Engineer: How does a nanobody grip a surface where greasy side chains sit among acidic ones and exposed backbone? That is the problem at this site on a GNAT family N-acetyltransferase from Streptomycetaceae.

The target sequence is MTGENRPNPRFEEDLRFERSDGPPDYGCRTDGPVRYFAVADEAGTVLGYVWGNDEDGAAAWEPRPSAGTRAFNGGSLWEMKLREFKARGTAPTVALAEMISDSSDIESSHVVPGSQAEAPTLAALKELARAPDTV

The starting nanobody is EVQLAESGGGLVEPGGSLRLSCAASGRTDSIFGMGWGRQAPGKQRELVATIFDESFIVYVDSVKGRFTISRDNAKNTVYLQMNSLKPEDTAVYYCNALELIGGGKVKKSWGQGTQVTVSS

Structure prediction before any mutation:
């Protein structure tokens, strides 16, 4: 999900519309495989992953929960970058390739070169993101 | 230093095919991706296709289903098979290589380019 969080639906669904202002987001769900790359901070700690699937027009940030608040705060900046690509009509995996080849760097976080890979499902990527460090 | 040698460009009629080749030489150990960009007159260079490995291949929408990128890892060579060519594919096609360099940075190297002209 990109940050277009829904309020508690019990009362707020009846009181207002969901917002759609600003650049459109890619979709945040897919049943297909996802391509991804890792993002790390200046200390080399992986904060999360940017992933994409072209068939469903989906791309989003997947935080690594063990990196704490920085994983979640940093992700909104990477999702802003994804919105820029979406606004230009760029396919999700083209956006990923461009961020990799440009060595993108957002607020002291950066693409980890060589980390690009494919997961068979988004759920598999989420399990990767939850895994503790292997060193 | 990485050096890139392109070949296979030419003049072709609409609907025709061409196959581009690009061989990398020099310091190739750090190359983790290769691809093709193109630049039409008066336009900025755009991504056409990139291959990182057999499971991570990317195409710009305008060429999907018509172009196929492949890589011979043993030769550090990338190919672009271009089918169903259209006049809008007319451009100089540039090979590129993505190198890991110190400090976690990527260096993008470009070849000299090969002209592809699609005209009746």
């Amino acid at each position: 999900m990109t940050g277009e969080n829904r309020p508690n639906p019990r009362f707020e669904e009846d009181l207002r519309f969901e917002r759609s202002d600003g650049p459109p987001d890619y979709g945040c769900r897919t049943d297909g495989p996802v391509r991804y790359f890792a993002v790390a901070d200046e200390a080399g700690t992986v904060l999360g992953y940017v992933w994409g699937n072209d068939e469903d027009g989906a791309a989003a940030w997947e935080p690594r929960p063990s990196a704490g608040t920085r994983a979640f705060n940093g992700g909104s900046l990477w999702e802003m970058k994804l919105r820029e690509f979406k606004a230009r009509g760029t396919a999700p995996t083209v956006a990923l390739a461009e961020m990799i080849s440009d060595s993108s760097d957002i607020e002291s976080s950066h693409v980890v070169p060589g980390s690009q890979a494919e997961a068979p499902t988004l759920a598999a990527l989420k399990e990767l993101a939850r895994a503790p460090d292997t060193v | 230093e990485v050096q890139l040698a392109e070949s296979g460009g030419g003049l072709v009629e609409p609907g025709g095919s061409l196959r581009l080749s690009c061989a990398a030489s020099g310091r190739t150990d750090s190359i983790f991706g290769m691809g093709w960009g193109r630049q039409a007159p008066g336009k900025q260079r755009e991504l056409v296709a990139t291959i990182f490995d057999e499971s991570f291949i990317v195409y710009v929408d305008s060429v999907k289903g018509r172009f196929t990128i492949s890589r011979d890892n043993a030769k550090n060579t990338v190919y672009l098979q271009m089918n169903s060519l259209k006049p809008e594919d007319t451009a100089v096609y540039y090979c590129n290589a993505l190198e890991l360099i110190g400090g976690g940075k990527v260096k993008k190297s470009w070849g000299q380019g090969t002209q592809v002209t699609v005209s009746s």

Analyst: It has to bury the nonpolar patches without stranding polar groups. Every structure and outcome here comes from a prediction model, with no assay behind it. Numbering runs sequentially along each chain, not by an antibody scheme. Swaps are always in the binder, and each variant is built on and compared with the reference, the best design so far.

Engineer: What about leucine in place of Phe32, in CDR1?

Analyst: The prediction is essentially unchanged, so the reference stays. Phenylalanine lies against target Ile100, Pro113 and Gln116, while leucine reaches only Pro113. The ring's extra contacts seem dispensable.

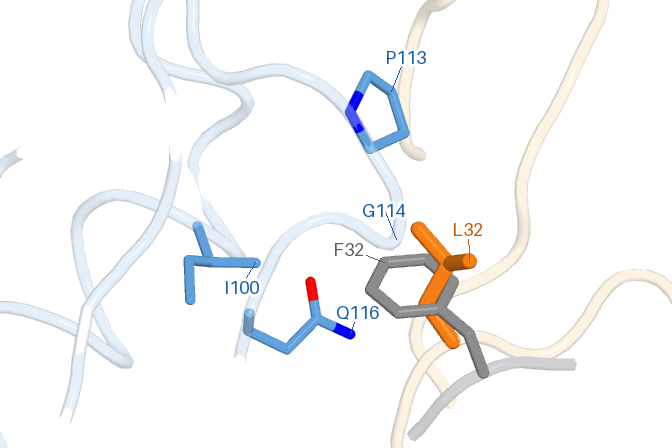
Leucine in place of Phe32 near target Ile100, Pro113 and Gln116, with the old side chain gray, the new one orange and target residues blue. The close-ups each come from a single predicted structure, whose polar contacts are dashed; only those that persist from model to model count as bonds in the text.

Engineer: And in CDR3, valine in place of Gly104 with glutamine in place of Lys105?

Analyst: That variant comes out level in the prediction and is not kept. Valine meets target His110 where glycine only grazed the surface, but binder Phe32 loses target Pro113. Position 105 stays peripheral.

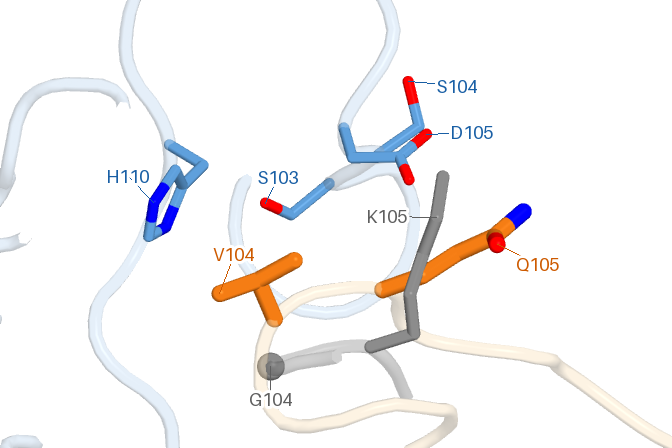
Valine at 104 and glutamine at 105, with target Ser103, Asp105 and His110.

Engineer: Arginine in place of Phe32, with isoleucine in place of Gly104?

Analyst: It is predicted to bind far more weakly. The model cannot place this binder reliably, so there are no contacts to interpret and neither swap can be singled out.

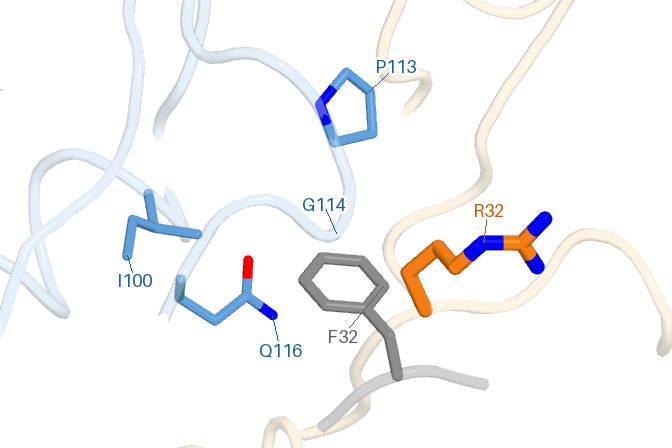
Arginine in place of Phe32, with target Ile100, Pro113 and Gln116.

Engineer: What do serine in place of Gly33 and arginine in place of Val106 do?

Analyst: They come out ahead in the prediction, and both enter the reference. Valine rested on target Ser103 and Pro113. Arginine hydrogen-bonds to the target backbone at Ile100 and Asp102, forms a salt bridge with Asp105 and lies against Val111. Its several hydrogen-bond donors suit the carbonyls exposed where a helix ends. Ser33 makes no lasting contact, so arginine is the likelier cause, though this variant does not isolate it.

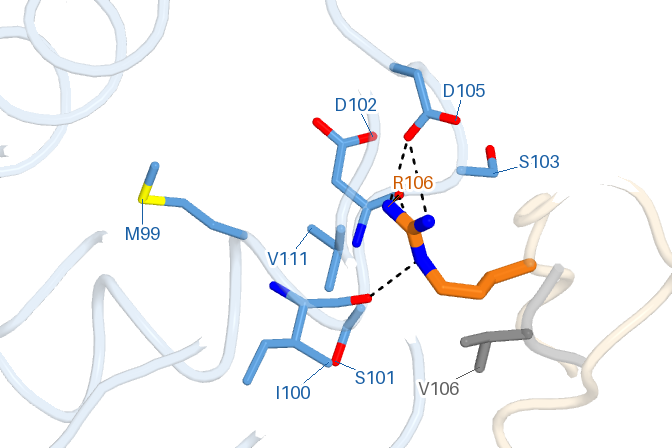
Arginine in place of Val106, with target Ile100, Asp102, Asp105 and Val111.

Engineer: How about phenylalanine in place of Ile57, in CDR2, and leucine in place of Gly104?

Analyst: This is a much poorer predicted binder. Position 57 keeps its backbone hydrogen bond to target Arg35, leucine reaches target His110 and Pro113, and binder Lys105 pairs with target Asp105. Framework Leu47 does lose target Val94, but the contacts hardly explain so large a drop.

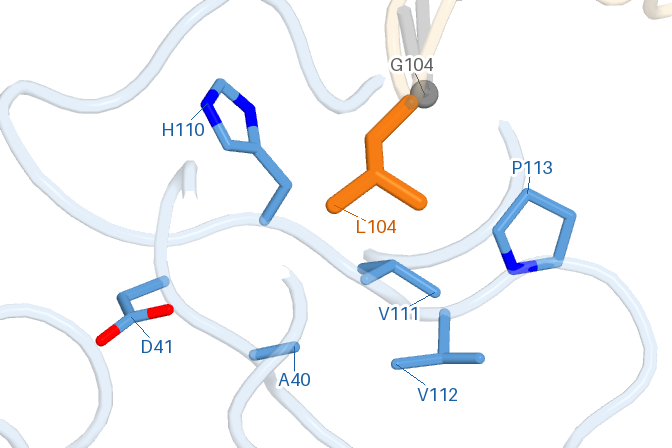
Leucine in place of Gly104, with target Ala40, His110 and Pro113.

Engineer: Leucine in place of Phe32, now with lysine in place of Arg106?

Analyst: The pair falls behind in the prediction. Lysine keeps the hydrogen bonds to the target backbone but loses Asp105 and Val111, and Leu32 gives up target Ile100. Since leucine alone was neutral earlier, suspicion falls on lysine.

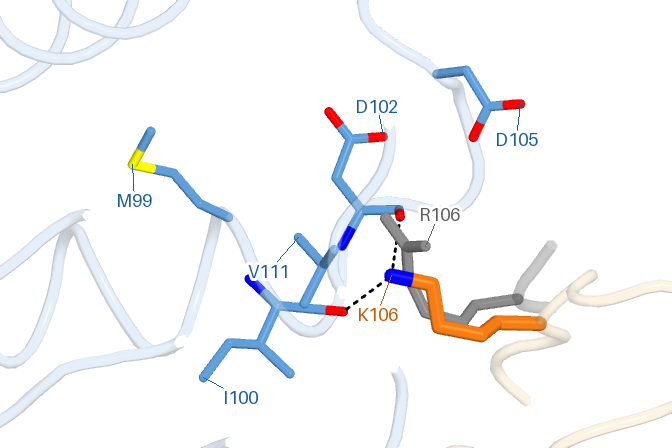
Lysine in place of Arg106, with target Ile100, Asp102, Asp105 and Val111.

Engineer: What if lysine in place of Arg106 comes with isoleucine in place of Leu100?

Analyst: Again it is predicted to bind more weakly. Isoleucine touches target Pro113 as leucine did, while lysine sheds the same two contacts. The repetition suggests that positive charge alone cannot stand in for arginine.

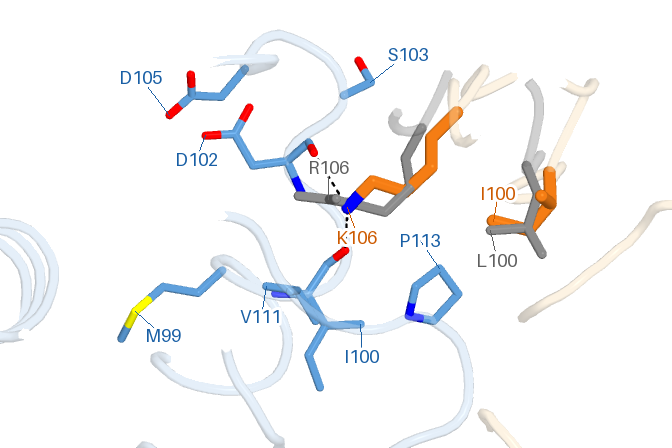
Lysine at 106 and isoleucine at 100, with target Asp105, Val111 and Pro113.

Engineer: And methionine in place of Arg106?

Analyst: It ties with the reference in the prediction, so arginine stays. Methionine forfeits arginine's polar contacts but nestles against target Ile100, Val111 and Pro113, and its backbone bonds to Ser104. Nonpolar packing apparently compensates, so charge is optional here.

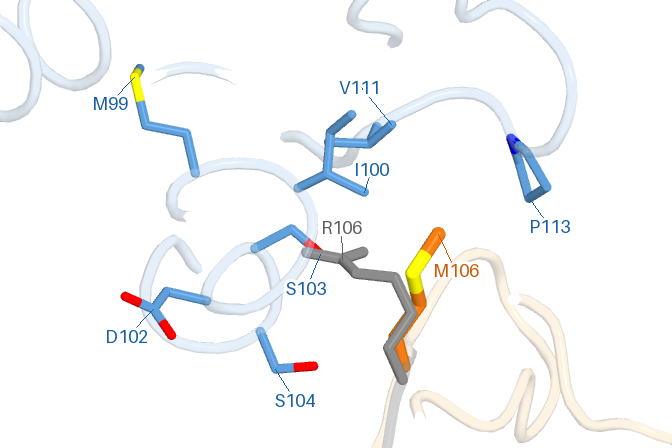
Methionine in place of Arg106, with target Ile100, Ser104, Val111 and Pro113.

Engineer: Back in CDR2, isoleucine in place of Phe52?

Analyst: That swap alone makes a far poorer predicted binder, with no dependable docked structure. Phenylalanine spans target Ala97, Ile100 and Gln116. Isoleucine is also greasy, so the ring's flat shape and reach probably matter.

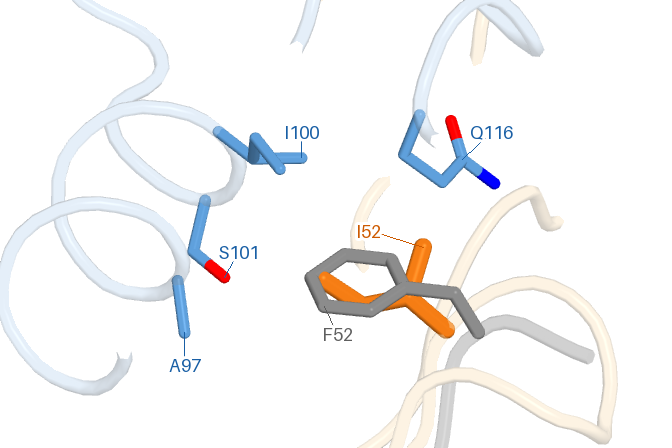
Isoleucine in place of Phe52, with target Ala97, Ile100 and Gln116.

Engineer: Phenylalanine in place of Gly104?

Analyst: It is predicted to bind more tightly and becomes the reference. Glycine merely brushed target Asp105 and Pro113, whereas the ring covers Ala40, His110, Val112 and Pro113. It plausibly buries a largely nonpolar patch that valine and leucine reached only in part.

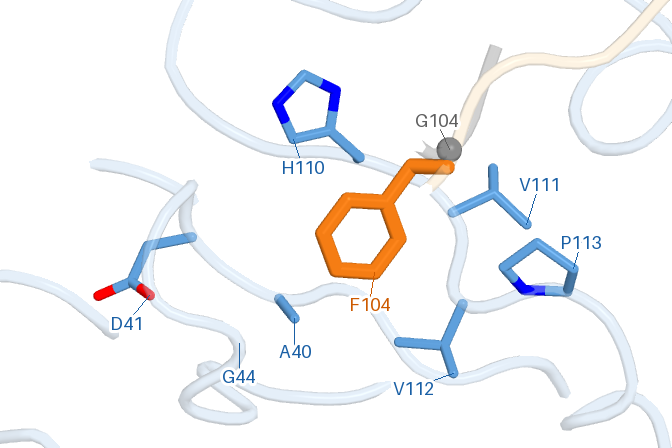
Phenylalanine in place of Gly104, with target Ala40, His110, Val112 and Pro113.

Engineer: What happens with glutamate in place of Arg106?

Analyst: The variant lands far behind in the prediction. Arginine's hydrogen bonds and salt bridge vanish, and binder Phe104 slips off target Ala40 and Val112. A carboxylate cannot donate hydrogen bonds to carbonyls and is probably repelled by target Asp105.

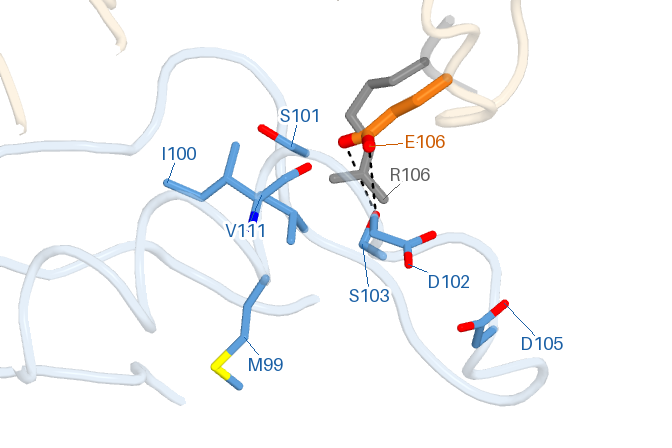
Glutamate in place of Arg106, with target Ile100, Asp102 and Asp105.

Engineer: Tryptophan in place of Phe52, plus tyrosine in place of Arg106?

Analyst: Predicted binding is much weaker. Tryptophan keeps phenylalanine's partners, and tyrosine trades arginine's bonds for backbone bonds to target Ser104 and Val111. Elsewhere, binder Leu47, Val58 and Phe104 lose target Val94, Thr93 and Ala40 respectively. Either bulky ring may be nudging the binder out of position.

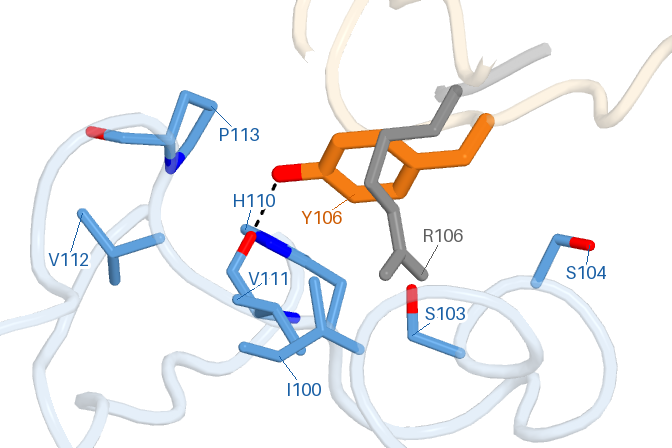
Tyrosine in place of Arg106, with target Ser104, Val111 and Pro113.

Engineer: Take leucine in place of Phe32, glutamine in place of Glu99 and arginine in place of Gly103.

Analyst: Together they make a better predicted binder, and all three carry forward. Where glycine skimmed target Pro113, Arg103 hydrogen-bonds to the target backbone at Glu42 and Ala43. Leu32 makes only glancing contact, Gln99 has no steady partner, and Phe104 loses target Val112. The new bonds may explain the gain, as may shedding negative charge near an acidic surface, but no swap is isolated.

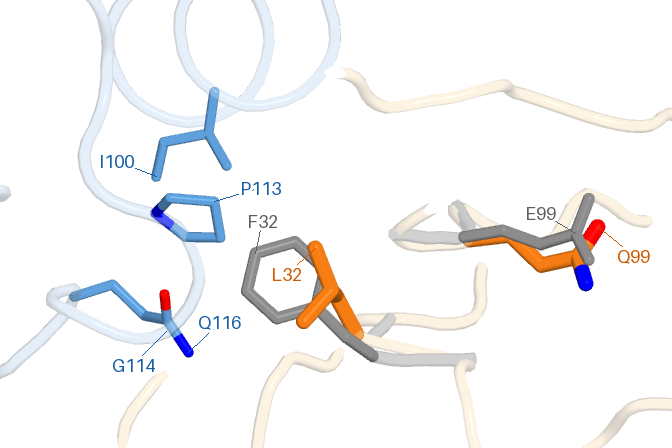
Leucine at 32 and glutamine at 99, with target Ile100, Pro113 and Gly114.

Engineer: Valine in place of Phe52, and tryptophan in place of Phe56?

Analyst: These come out far behind in the prediction. Tryptophan adds target Ile100 and a hydrogen bond to Ala117's backbone, but valine retains only Gln116, and binder Leu47 loses target Val94. That fits the earlier sign that position 52 needs its ring.

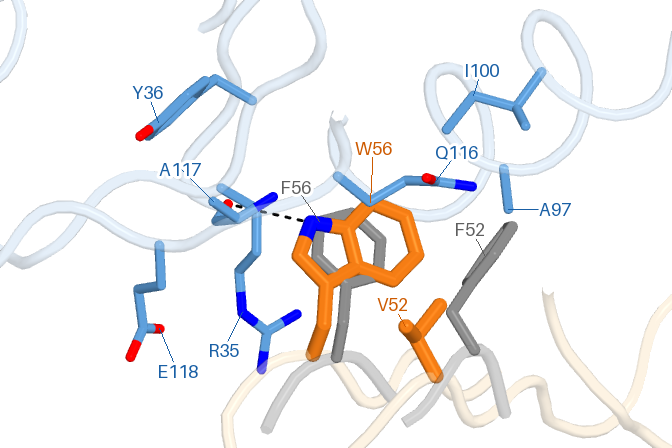
Valine at 52 and tryptophan at 56, with target Ala97, Ile100, Gln116 and Ala117.

Engineer: What of threonine in place of Leu32, arginine in place of Asp53 and tyrosine in place of Lys105?

Analyst: The result is a much poorer predicted binder. Arg53 gains a hydrogen bond to the backbone of target Gly114, while Thr32 and Tyr105 touch little. However, binder Arg103 loses both its backbone partners and Phe104 leaves target Ala40, suggesting that CDR3 is displaced.

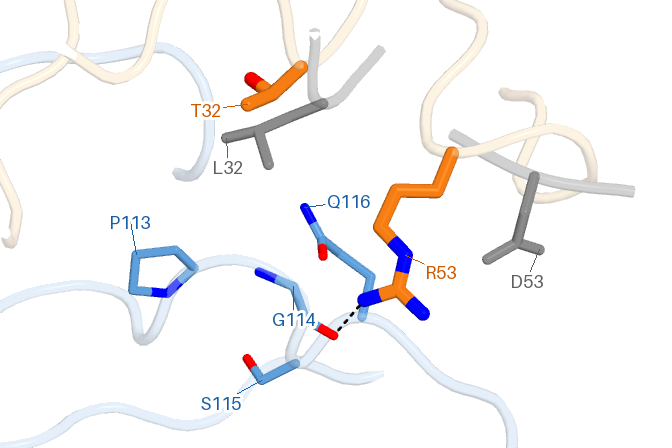
Threonine at 32 and arginine at 53, with target Pro113, Gly114 and Gln116.

Engineer: Tryptophan in place of Phe52, valine in place of Leu98 and aspartate in place of Phe104?

Analyst: That is predicted to bind far more weakly, and no trustworthy complex emerges. All three original residues lay against the target. Aspartate looks ill suited to a greasy patch beside target Glu42, but the blame cannot be apportioned.

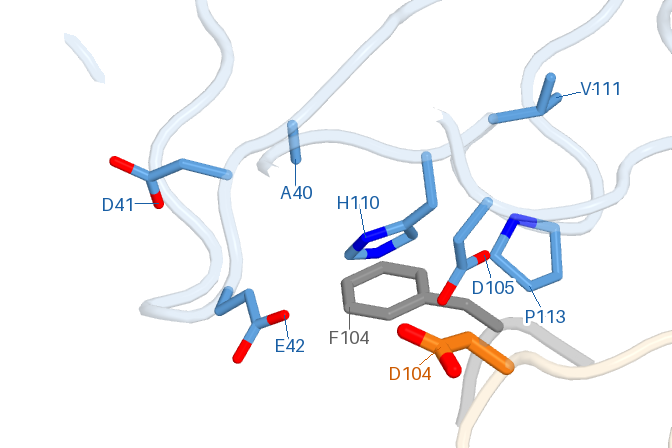
Aspartate in place of Phe104, with target Ala40, Glu42, His110 and Pro113.

Engineer: Tyrosine in place of Phe56, alanine in place of Val58 and isoleucine in place of Tyr59?

Analyst: This trio comes out behind in the prediction. Tyrosine keeps target Arg35, Gln116 and Ala117 and adds Ile100, and position 59 stays marginal. Alanine holds target Val94 but misses Thr93 and Ala97, so thinner coverage of that helix is a plausible cause.

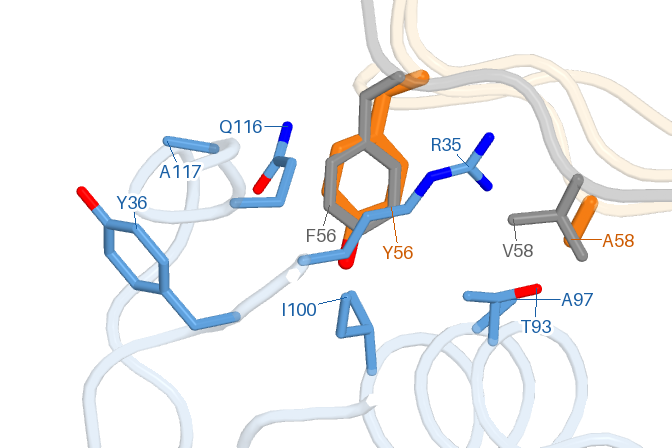
Tyrosine at 56 and alanine at 58, with target Arg35, Thr93, Ala97 and Ile100.

Engineer: And phenylalanine in place of Leu98, valine in place of Leu100 and lysine in place of Arg106?

Analyst: Predicted binding is far weaker. Phe98 touches more of the target and Val100 keeps target Pro113. Lysine pairs with target Asp105 but loses arginine's backbone bonds, while binder Arg103 and Phe104 also shed contacts. The loop seems to sit less well overall.

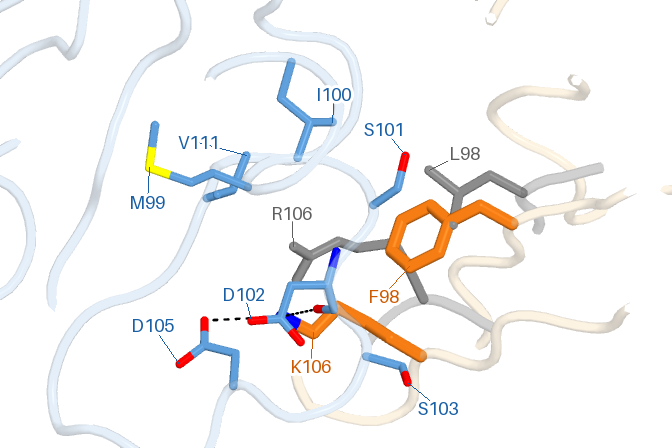
Lysine at 106 and phenylalanine at 98, with target Ile100, Ser101, Asp102 and Asp105.

Engineer: Which design leads overall?

Analyst: The one carrying Leu32, Ser33, Gln99, Arg103, Phe104 and Arg106. It is predicted to bind far more tightly than the start, with a confidently modelled interface.

Its sequence is EVQLAESGGGLVEPGGSLRLSCAASGRTDSILSMGWGRQAPGKQRELVATIFDESFIVYVDSVKGRFTISRDNAKNTVYLQMNSLKPEDTAVYYCNALQLIGRFKRKKSWGQGTQVTVSS

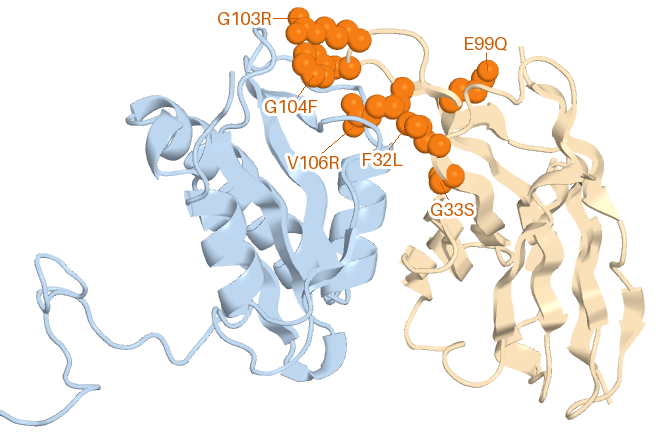
The whole final complex, with the target pale blue, the binder pale orange and side chains that differ from the start as orange spheres.

Engineer: So what does this target want from a binder?

Analyst: The predictions favor nonpolar coverage of the target helix from Thr93 to Ser101 by binder Leu47, Val58, Leu98 and especially Phe52. Binder Phe56 and the backbone at 57 hold target Arg35, while Lys64 pairs with target Asp54. In CDR3, they favor phenylalanine at 104 over target His110 and Pro113, probably arginine at 103, and at 106 either arginine for backbone bonds or methionine for packing.

They argue against acid at 106 and smaller aliphatic residues at 52. Lysine at 106, tryptophan at 52 and alanine at 58 also look unfavorable, though each appears only alongside other swaps. Above all, avoid buying one new contact at the cost of those already seating the binder.